Matching a Mixed-Charge Surface: A Walk Through One Minibinder Design

How do you bind a surface that is greasy in one spot, acidic in the next and basic just beyond? That is the problem this site poses. A binder has to cover the oily patches while placing each charge opposite its partner, and a charge set down beside its own kind is a liability. The target is a DUF3221 domain-containing protein from Rubinisphaera, and the binder is a 92-residue minibinder built from three helices. Everything here, structures and outcomes alike, is computed, and nothing has been measured.

Target sequence: MYLVLACGLLVLAGCGGSGDVTRGDVVGTVTFNGEPVEEGFIQFIPVPGVEGAPVKLWIRDGKFDSTRDEIDNRGIPVGMNRVEIIGRKATGKQIKVMGEVEDEVIQFIPARYNEESELQLDVPAKQITHDFELTE
Starting binder sequence: MSEQLADILYLAEKKLHKRYGGILSIDESAEFMRRLKARAVRAYDRVLRESLAAGGSDPDRLDDEAQERLIEELDREFEEVLAEILEESARQ

Computed backbone of the complex, before any changes:
């Protein structure tokens, strides 16, 4: 008589599109010198040691909403995230880009809020409201 | 990345999301922009060097003619990256 050790492998059907990172949501506004940032992007970048990939959201009419964003609606990785904000405004000229006539735009948000950003937000496992009031 | 190139790439990213957001996944769109940016930096550097060699006076900025050449090249690069991503998606 002997025991046969059967190791059953439980295979879980993976349907997680964004991975198995715990996520919260951030909804809020962006102003520069008190004026709404009409158009741009806000990016949440998990700091080293926090799991997850960067999340980029639209800024439209001074607002962003991770729960319903057209680029990425999967939520923001829980933990500390570095925040980068870019804002674009029209120059008054038009250019043809990628087969379409577009308004020419320029960045107007200082580098300390994007390329050189030290902005951070600790994102909890829930929805929060956070407003970014940027200055020169 | 130069401010001039970054402003052009912003418009390309808007087109990506507006035209292909329902076709590309979130991860595919991110990979698209990663590839496009890499190609765009190389194209910008080449076009700037060519412009300066042809007598251009600004070492840090394309004039209107050189910018048009860059945009034409980026139009082709956009389509090439899109085709690559869609083909890879179809093989999965």
């Amino acid at each position: 008589m002997y025991l046969v050790l059967a190791c059953g492998l439980l295979v879980l059907a993976g349907c997680g599109g964004s991975g198995d990172v715990t996520r919260g949501d951030v909804v809020g506004t962006v102003t520069f010198n008190g004026e709404p940032v009409e158009e741009g992007f806000i990016q949440f970048i998990p700091v080293p040691g926090v799991e997850g990939a960067p999340v980029k959201l639209w800024i439209r009419d001074g607002k962003f909403d991770s729960t319903r964003d057209e680029i990425d609606n999967r939520g923001i990785p829980v933990g500390m995230n570095r925040v980068e904000i870019i804002g674009r405004k029209a120059t008054g000229k038009q250019i043809k880009v990628m087969g379409e006539v577009e308004d020419e735009v320029i960045q107007f948000i200082p580098a300390r809020y994007n390329e050189e950003s030290e902005l951070q937000l600790d994102v909890p496992a829930k929805q929060i409201t956070h407003d970014f009031e940027l200055t020169e | 990345m130069s401010e001039q190139l970054a402003d052009i790439l912003y418009l390309a990213e808007k087109k990506l999301h507006k035209r292909y957001g329902g076709i590309l996944s979130i991860d595919e769109s991110a990979e698209f922009m990663r590839r496009l940016k890499a190609r765009a930096v190389r194209a910008y550097d080449r076009v700037l060097r060519e412009s300066l060699a042809a007598g251009g006076s600004d070492p840090d900025r394309l004039d209107d003619e050189a910018q048009e050449r860059l945009i034409e090249e980026l139009d082709r690069e956009f389509e090439e990256v899109l085709a690559e991503i869609l083909e890879e998606s179809a093989r999965q």

On the target, F41, W58, I86, I95, V97, V105 and I106 supply the greasy surface. E39, E100 and E102 are acidic, K56, R74 and R88 are basic, and the M98 loop offers both a side chain and exposed backbone. In the starting model, the binder's helix 1 lies across most of this, helix 2 reaches the loop around D72 and R74, and helix 3 sits near M98. Each mutant below is compared with the current lead, which at first is the starting design.

1. The first edit is D to P at position 63, in a loop of the binder. D63 has no steady contact with the target. The mutant ranks level with the current lead, so the lead stays as it is. P63 makes no steady contact either, which fits a position away from the interface.

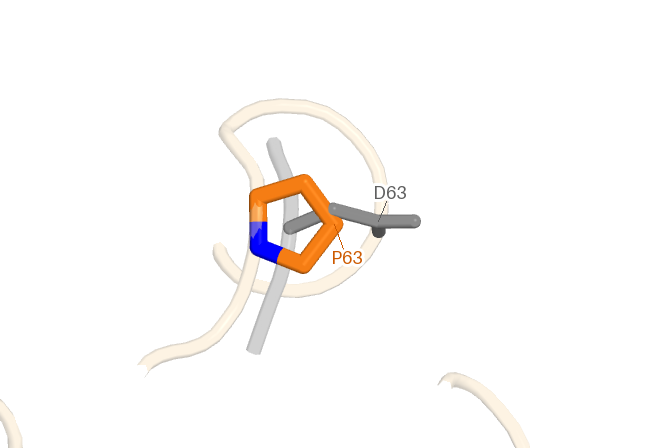
Close-up of D63P, old side chain in gray and new one in orange, with no target residue (blue) close enough to be drawn. The close-ups each come from a single predicted structure, whose polar contacts are dashed; the text follows the consensus of the predictions, so the two can differ.

2. Next, K to A at position 15, on helix 1. The K15 side chain hydrogen-bonds to the backbone of the target's M98 and rests against that residue. Predicted binding is essentially unchanged, and the lead keeps its lysine. A15 still touches M98 but has no polar group to replace the hydrogen bond. The binder's R19 now makes one to the same backbone, which may offset the loss.

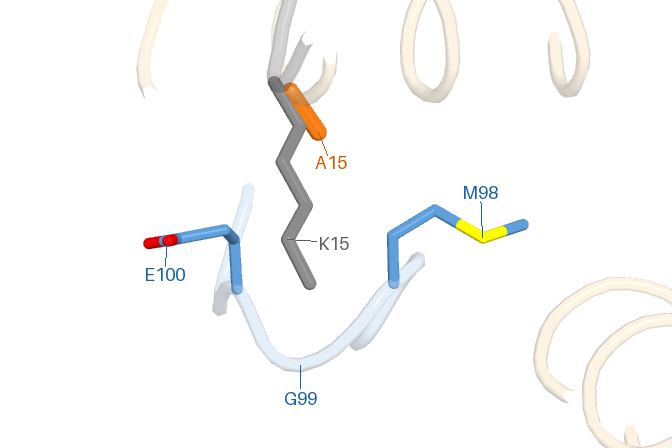
Close-up of K15A, with target residues M98, G99 and E100.

3. One residue back, the edit is K to R at position 14. K14 pairs with the target's E39 and packs against E39 and W58. The modelled interface neither improves nor deteriorates, and K14 stays in the lead. R14 holds on to E39 and W58 and adds a salt bridge to E102, while the binder's Y10 loses its hydrogen bond to the backbone of G40. Both side chains are positive, which probably explains why the swap is tolerated.

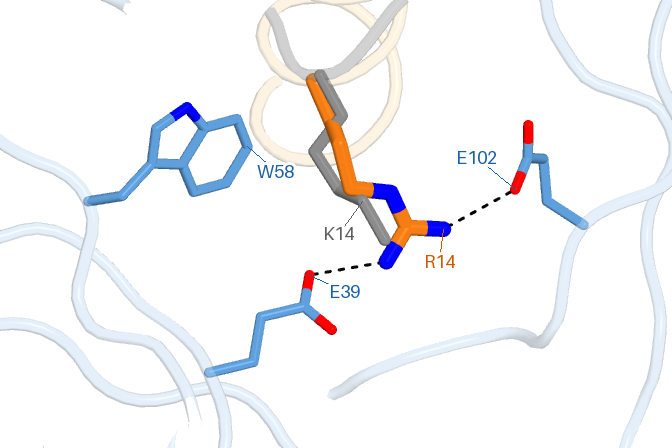
Close-up of K14R, with target residues E39, W58 and E102.

4. On helix 2, the edit is I to P at position 26. I26 packs against the target's D72 and R74. This mutant ranks better than the current lead, so P26 is carried forward. P26 touches the same two residues, and elsewhere H17 gains contact with F41 while Y10 and L11 each lose a contact. These changes don't clearly account for the gain; proline's rigidity may help, but that is only a guess.

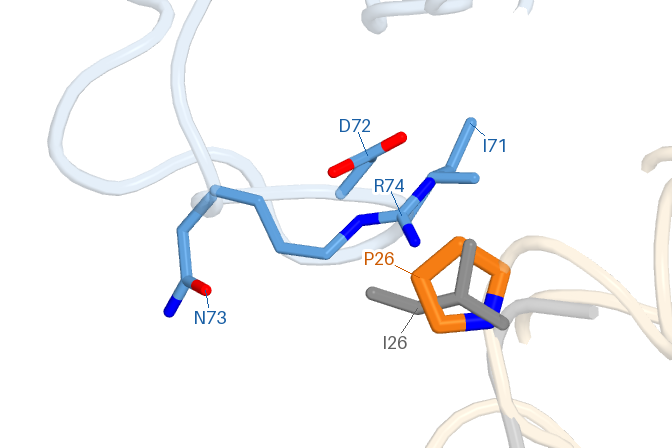
Close-up of I26P, with target residues I71, D72, N73 and R74.

5. Back on helix 1, consider E to Y at position 13. E13 forms a salt bridge with the target's K56 and packs against K56 and F41. The edit is predicted to impair binding severely, and E13 stays. The model no longer places the binder with any confidence, so there are no new contacts to read. Tyrosine lacks the negative charge that pairs with K56, a likely part of the trouble.

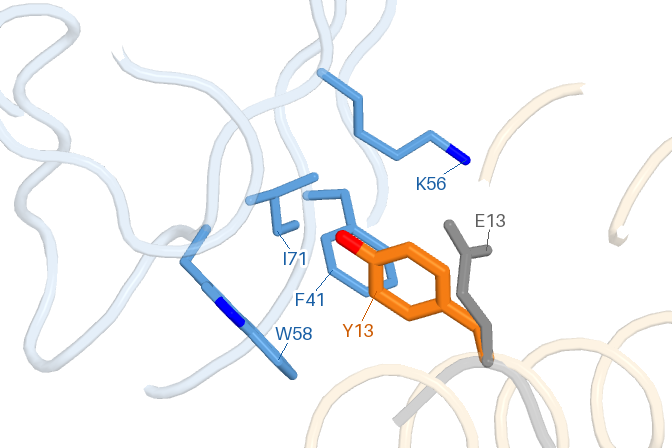
Close-up of E13Y, laid onto the earlier design's pose, with target residues F41, K56, W58 and I71.

6. Now a quiet-looking edit, L to I at position 82 on helix 3. L82 has no steady contact with the target. The mutant ranks about even with the lead, which is kept. I82 makes no steady contact either. A few contacts shift around M98, with R19 gaining a hydrogen bond to its backbone as K15 loses one. Leucine and isoleucine are similar in size and equally greasy, so a small effect is unsurprising.

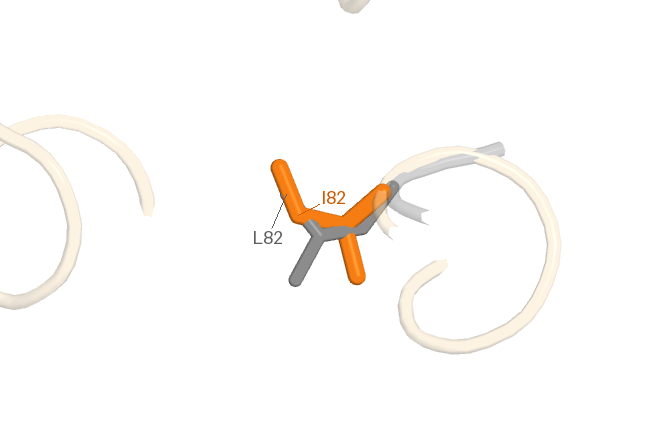
Close-up of L82I, with no target residue close enough to be drawn.

7. At position 67, also on helix 3, the edit is Q to E. Q67 only grazes the target's I95. Predicted binding holds steady, and Q67 remains. E67 makes no steady contact, so the added negative charge appears to have little to act on.

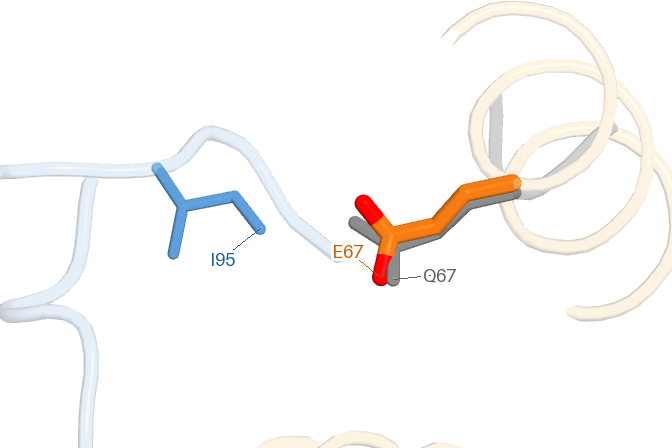
Close-up of Q67E, with target residue I95.

8. At the very end of the chain, the edit is Q to K at position 92. Q92 has no steady contact with the target. The outcome is a tie, and the lead is unchanged. K92 finds no steady partner, so its positive charge probably counts for little here.

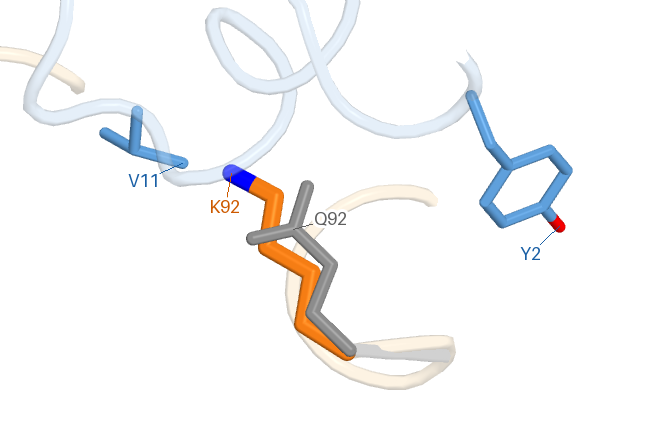
Close-up of Q92K, with target residues Y2 and V11.

9. Its neighbour is next, with R to D at position 91, near the end of helix 3. R91 makes no steady contact. The computed ranking barely moves, and R91 stays. Even this full reversal of charge leaves the position without a steady contact, suggesting that it sits too far out to matter.

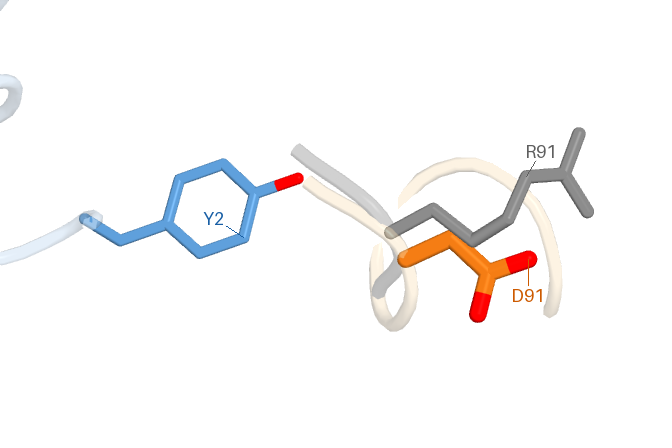
Close-up of R91D, with target residue Y2.

10. The same position now goes from R to I. As before, the old arginine has no steady contact. The mutant ranks on a par with the lead, which does not change. I91 touches nothing steadily, although L11, over on helix 1, regains contact with the target's I95. A greasy side chain seems to find no greasy partner here.

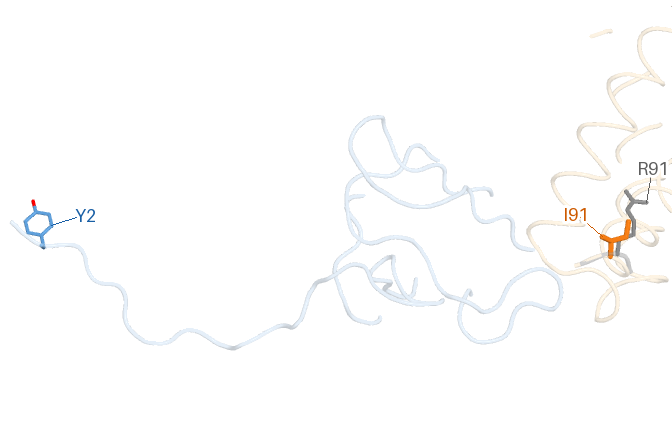
Close-up of R91I, with target residue Y2.

11. In the middle of helix 1, the edit is Y to K at position 10. Y10 hydrogen-bonds to the target's E39 and packs against E39, G40, F41, I86, R88 and V105. Predicted binding is far weaker, and Y10 stays. No trustworthy placement of the binder comes out of the model. Lysine could in principle pair with E39, but it lacks the aromatic ring that covers the greasy residues, and this is the likely reason for the loss.

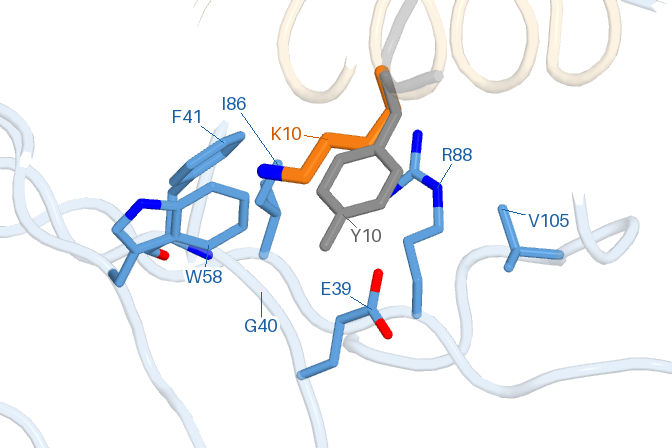
Close-up of Y10K, laid onto the earlier design's pose, with target residues E39, G40, F41, W58, I86, R88 and V105.

12. Position 13 returns, this time with E to L. Recall that E13 pairs with K56 and packs against F41. The modelled interface deteriorates badly, so E13 is kept. The whole pose shifts: L13 packs against the target's W58, E70 and I71, while the binder's E3 and D7 form salt bridges with K56. Leucine has no charge to offer K56, which probably favors the rearrangement.

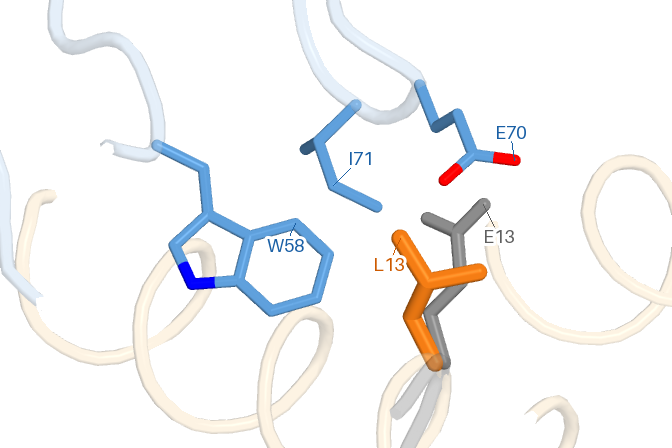
Close-up of E13L, with the old binder laid onto the new pose and target residues W58, E70 and I71.

13. Position 91 comes back as R to V. The arginine still has no steady contact to lose. Nothing much changes in the ranking, and R91 stays. V91 makes no steady contact, so acidic, greasy and basic side chains all look interchangeable here.

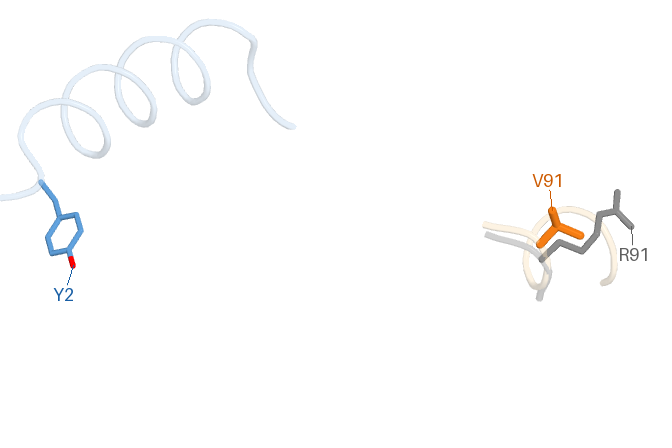
Close-up of R91V, with target residue Y2.

14. On helix 2, the edit is D to E at position 27. D27 forms a salt bridge with the target's R74. The mutant is predicted to bind about as well as the lead, which keeps D27. E27 preserves the salt bridge, and the retained negative charge likely explains the steady result.

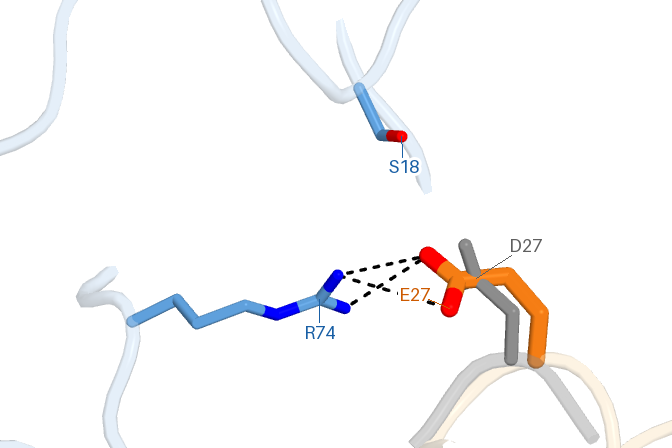
Close-up of D27E, with target residues S18 and R74.

15. A gentler edit at position 13 is E to D, which shortens the side chain and keeps its charge. E13 pairs with K56 and packs against both K56 and F41. This mutant ranks worse, though not as drastically as the tyrosine and leucine versions, and E13 stays. D13 keeps the salt bridge and the F41 contact but no longer packs against K56. The shorter side chain may simply cover less of the lysine.

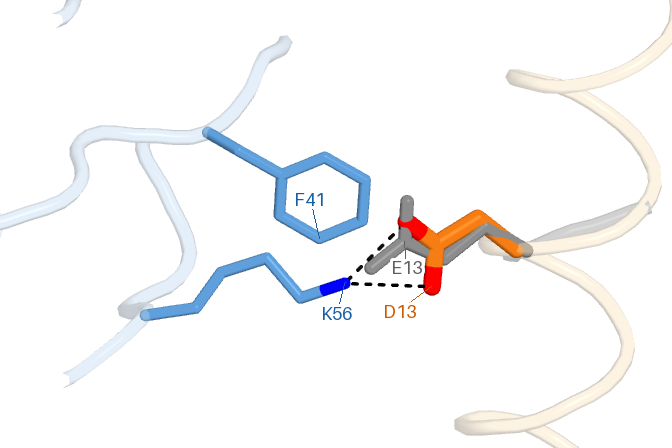
Close-up of E13D, with target residues F41 and K56.

16. Position 26 is edited again, from the lead's P to R. P26 packs against D72 and R74. The edit is predicted to impair binding strongly, so P26 remains. R26 does gain a salt bridge with D72, but it also sits close to the target's R74, and D27 loses its own salt bridge with R74. Like charges crowding together are a plausible cause.

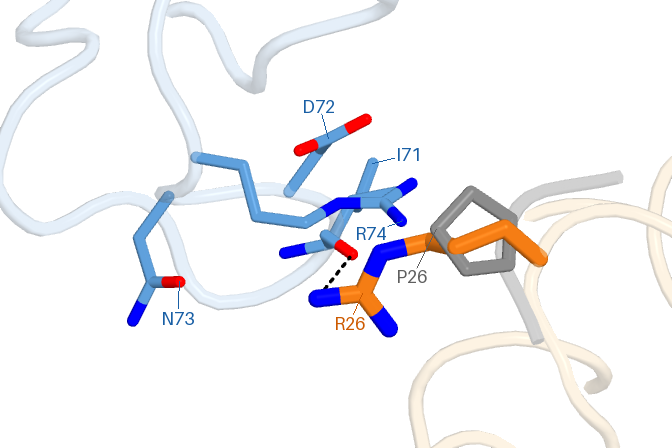
Close-up of P26R, with target residues I71, D72, N73 and R74.

17. On helix 3, the edit is F to W at position 78. F78 packs against the target's M98. The ranking is a draw, and the lead retains F78. W78 packs against M98 too, so one large aromatic seems to serve about as well as the other.

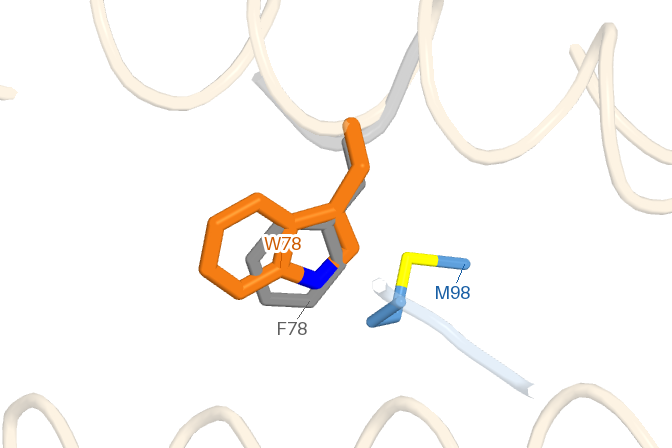
Close-up of F78W, with target residue M98.

18. On helix 1, the edit is A to H at position 12. A12 touches M98. The modelled interface improves, and H12 joins P26 in the lead. H12 reaches both V97 and M98, while K15 trades its hydrogen bond at M98 for a salt bridge with E100. The larger side chain probably covers more of the target, though the shift at K15 may contribute as well.

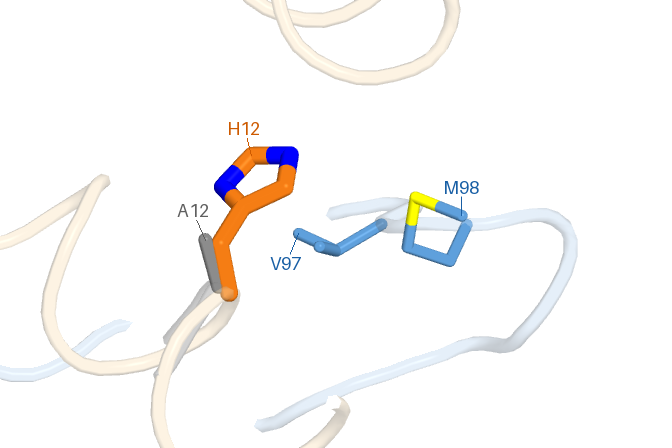
Close-up of A12H, with target residues V97 and M98.

19. On helix 3, the edit is D to F at position 75. The D75 side chain hydrogen-bonds to the backbone of M98 and packs against that residue. Predicted binding is much weaker, and D75 stays. The model gives no dependable pose. Phenylalanine's side chain cannot form that hydrogen bond, which likely contributes.

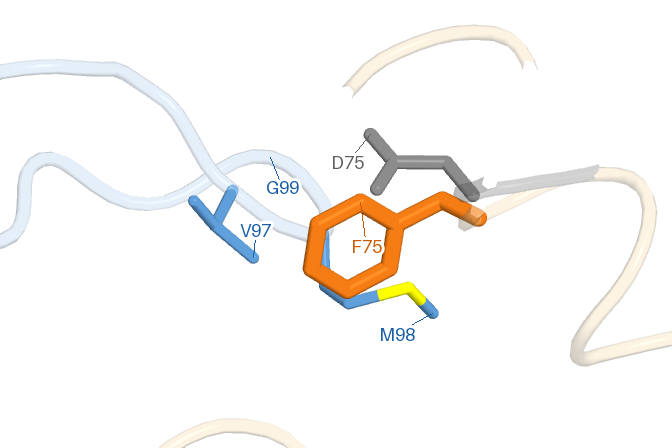
Close-up of D75F, laid onto the earlier design's pose, with target residues V97, M98 and G99.

The overall best is therefore the starting design with two edits, I26P and A12H. It ranks far better than the start, and its modelled interface is confident.

Final binder sequence: MSEQLADILYLHEKKLHKRYGGILSPDESAEFMRRLKARAVRAYDRVLRESLAAGGSDPDRLDDEAQERLIEELDREFEEVLAEILEESARQ

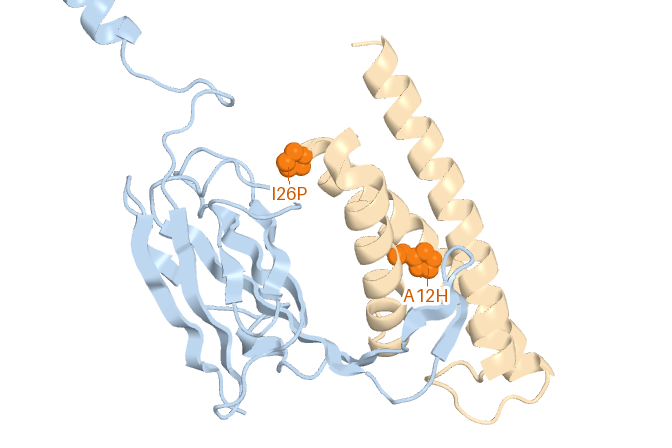
The whole final complex, target in pale blue and binder in pale orange, with the side chains that differ from the start as orange spheres.

So what does this target want from a binder? The predictions favor a tyrosine at position 10, where an aromatic side chain covers F41, I86 and V105 and also hydrogen-bonds to E39; lysine fails there. At position 13 they favor glutamate facing K56. Tyrosine and leucine lose the charge and fare very badly, while aspartate keeps it and still falls short, so both charge and length seem to matter. At position 75, an aspartate that can hydrogen-bond to the M98 backbone is preferred over phenylalanine.

Near D72 and R74, the predictions favor an uncharged residue at position 26, proline above isoleucine, and warn against arginine. Beside it, either acid serves at position 27. At position 12, histidine beats alanine alongside V97 and M98. Positions 14 and 78 accept close relatives: a positive charge near E39, a large aromatic against M98. Position 15 tolerated alanine in the starting design, but its lysine contacts E100 and E102 in the final model, so that tolerance may no longer hold. The edits tried at 63, 67, 82, 91 and 92 change little.

The main things to avoid are removing the negative charge opposite K56, adding a positive one beside R74, and giving up the aromatic at position 10. A6, D7, L11 and R19 also touch the target but were never edited, so their importance remains open.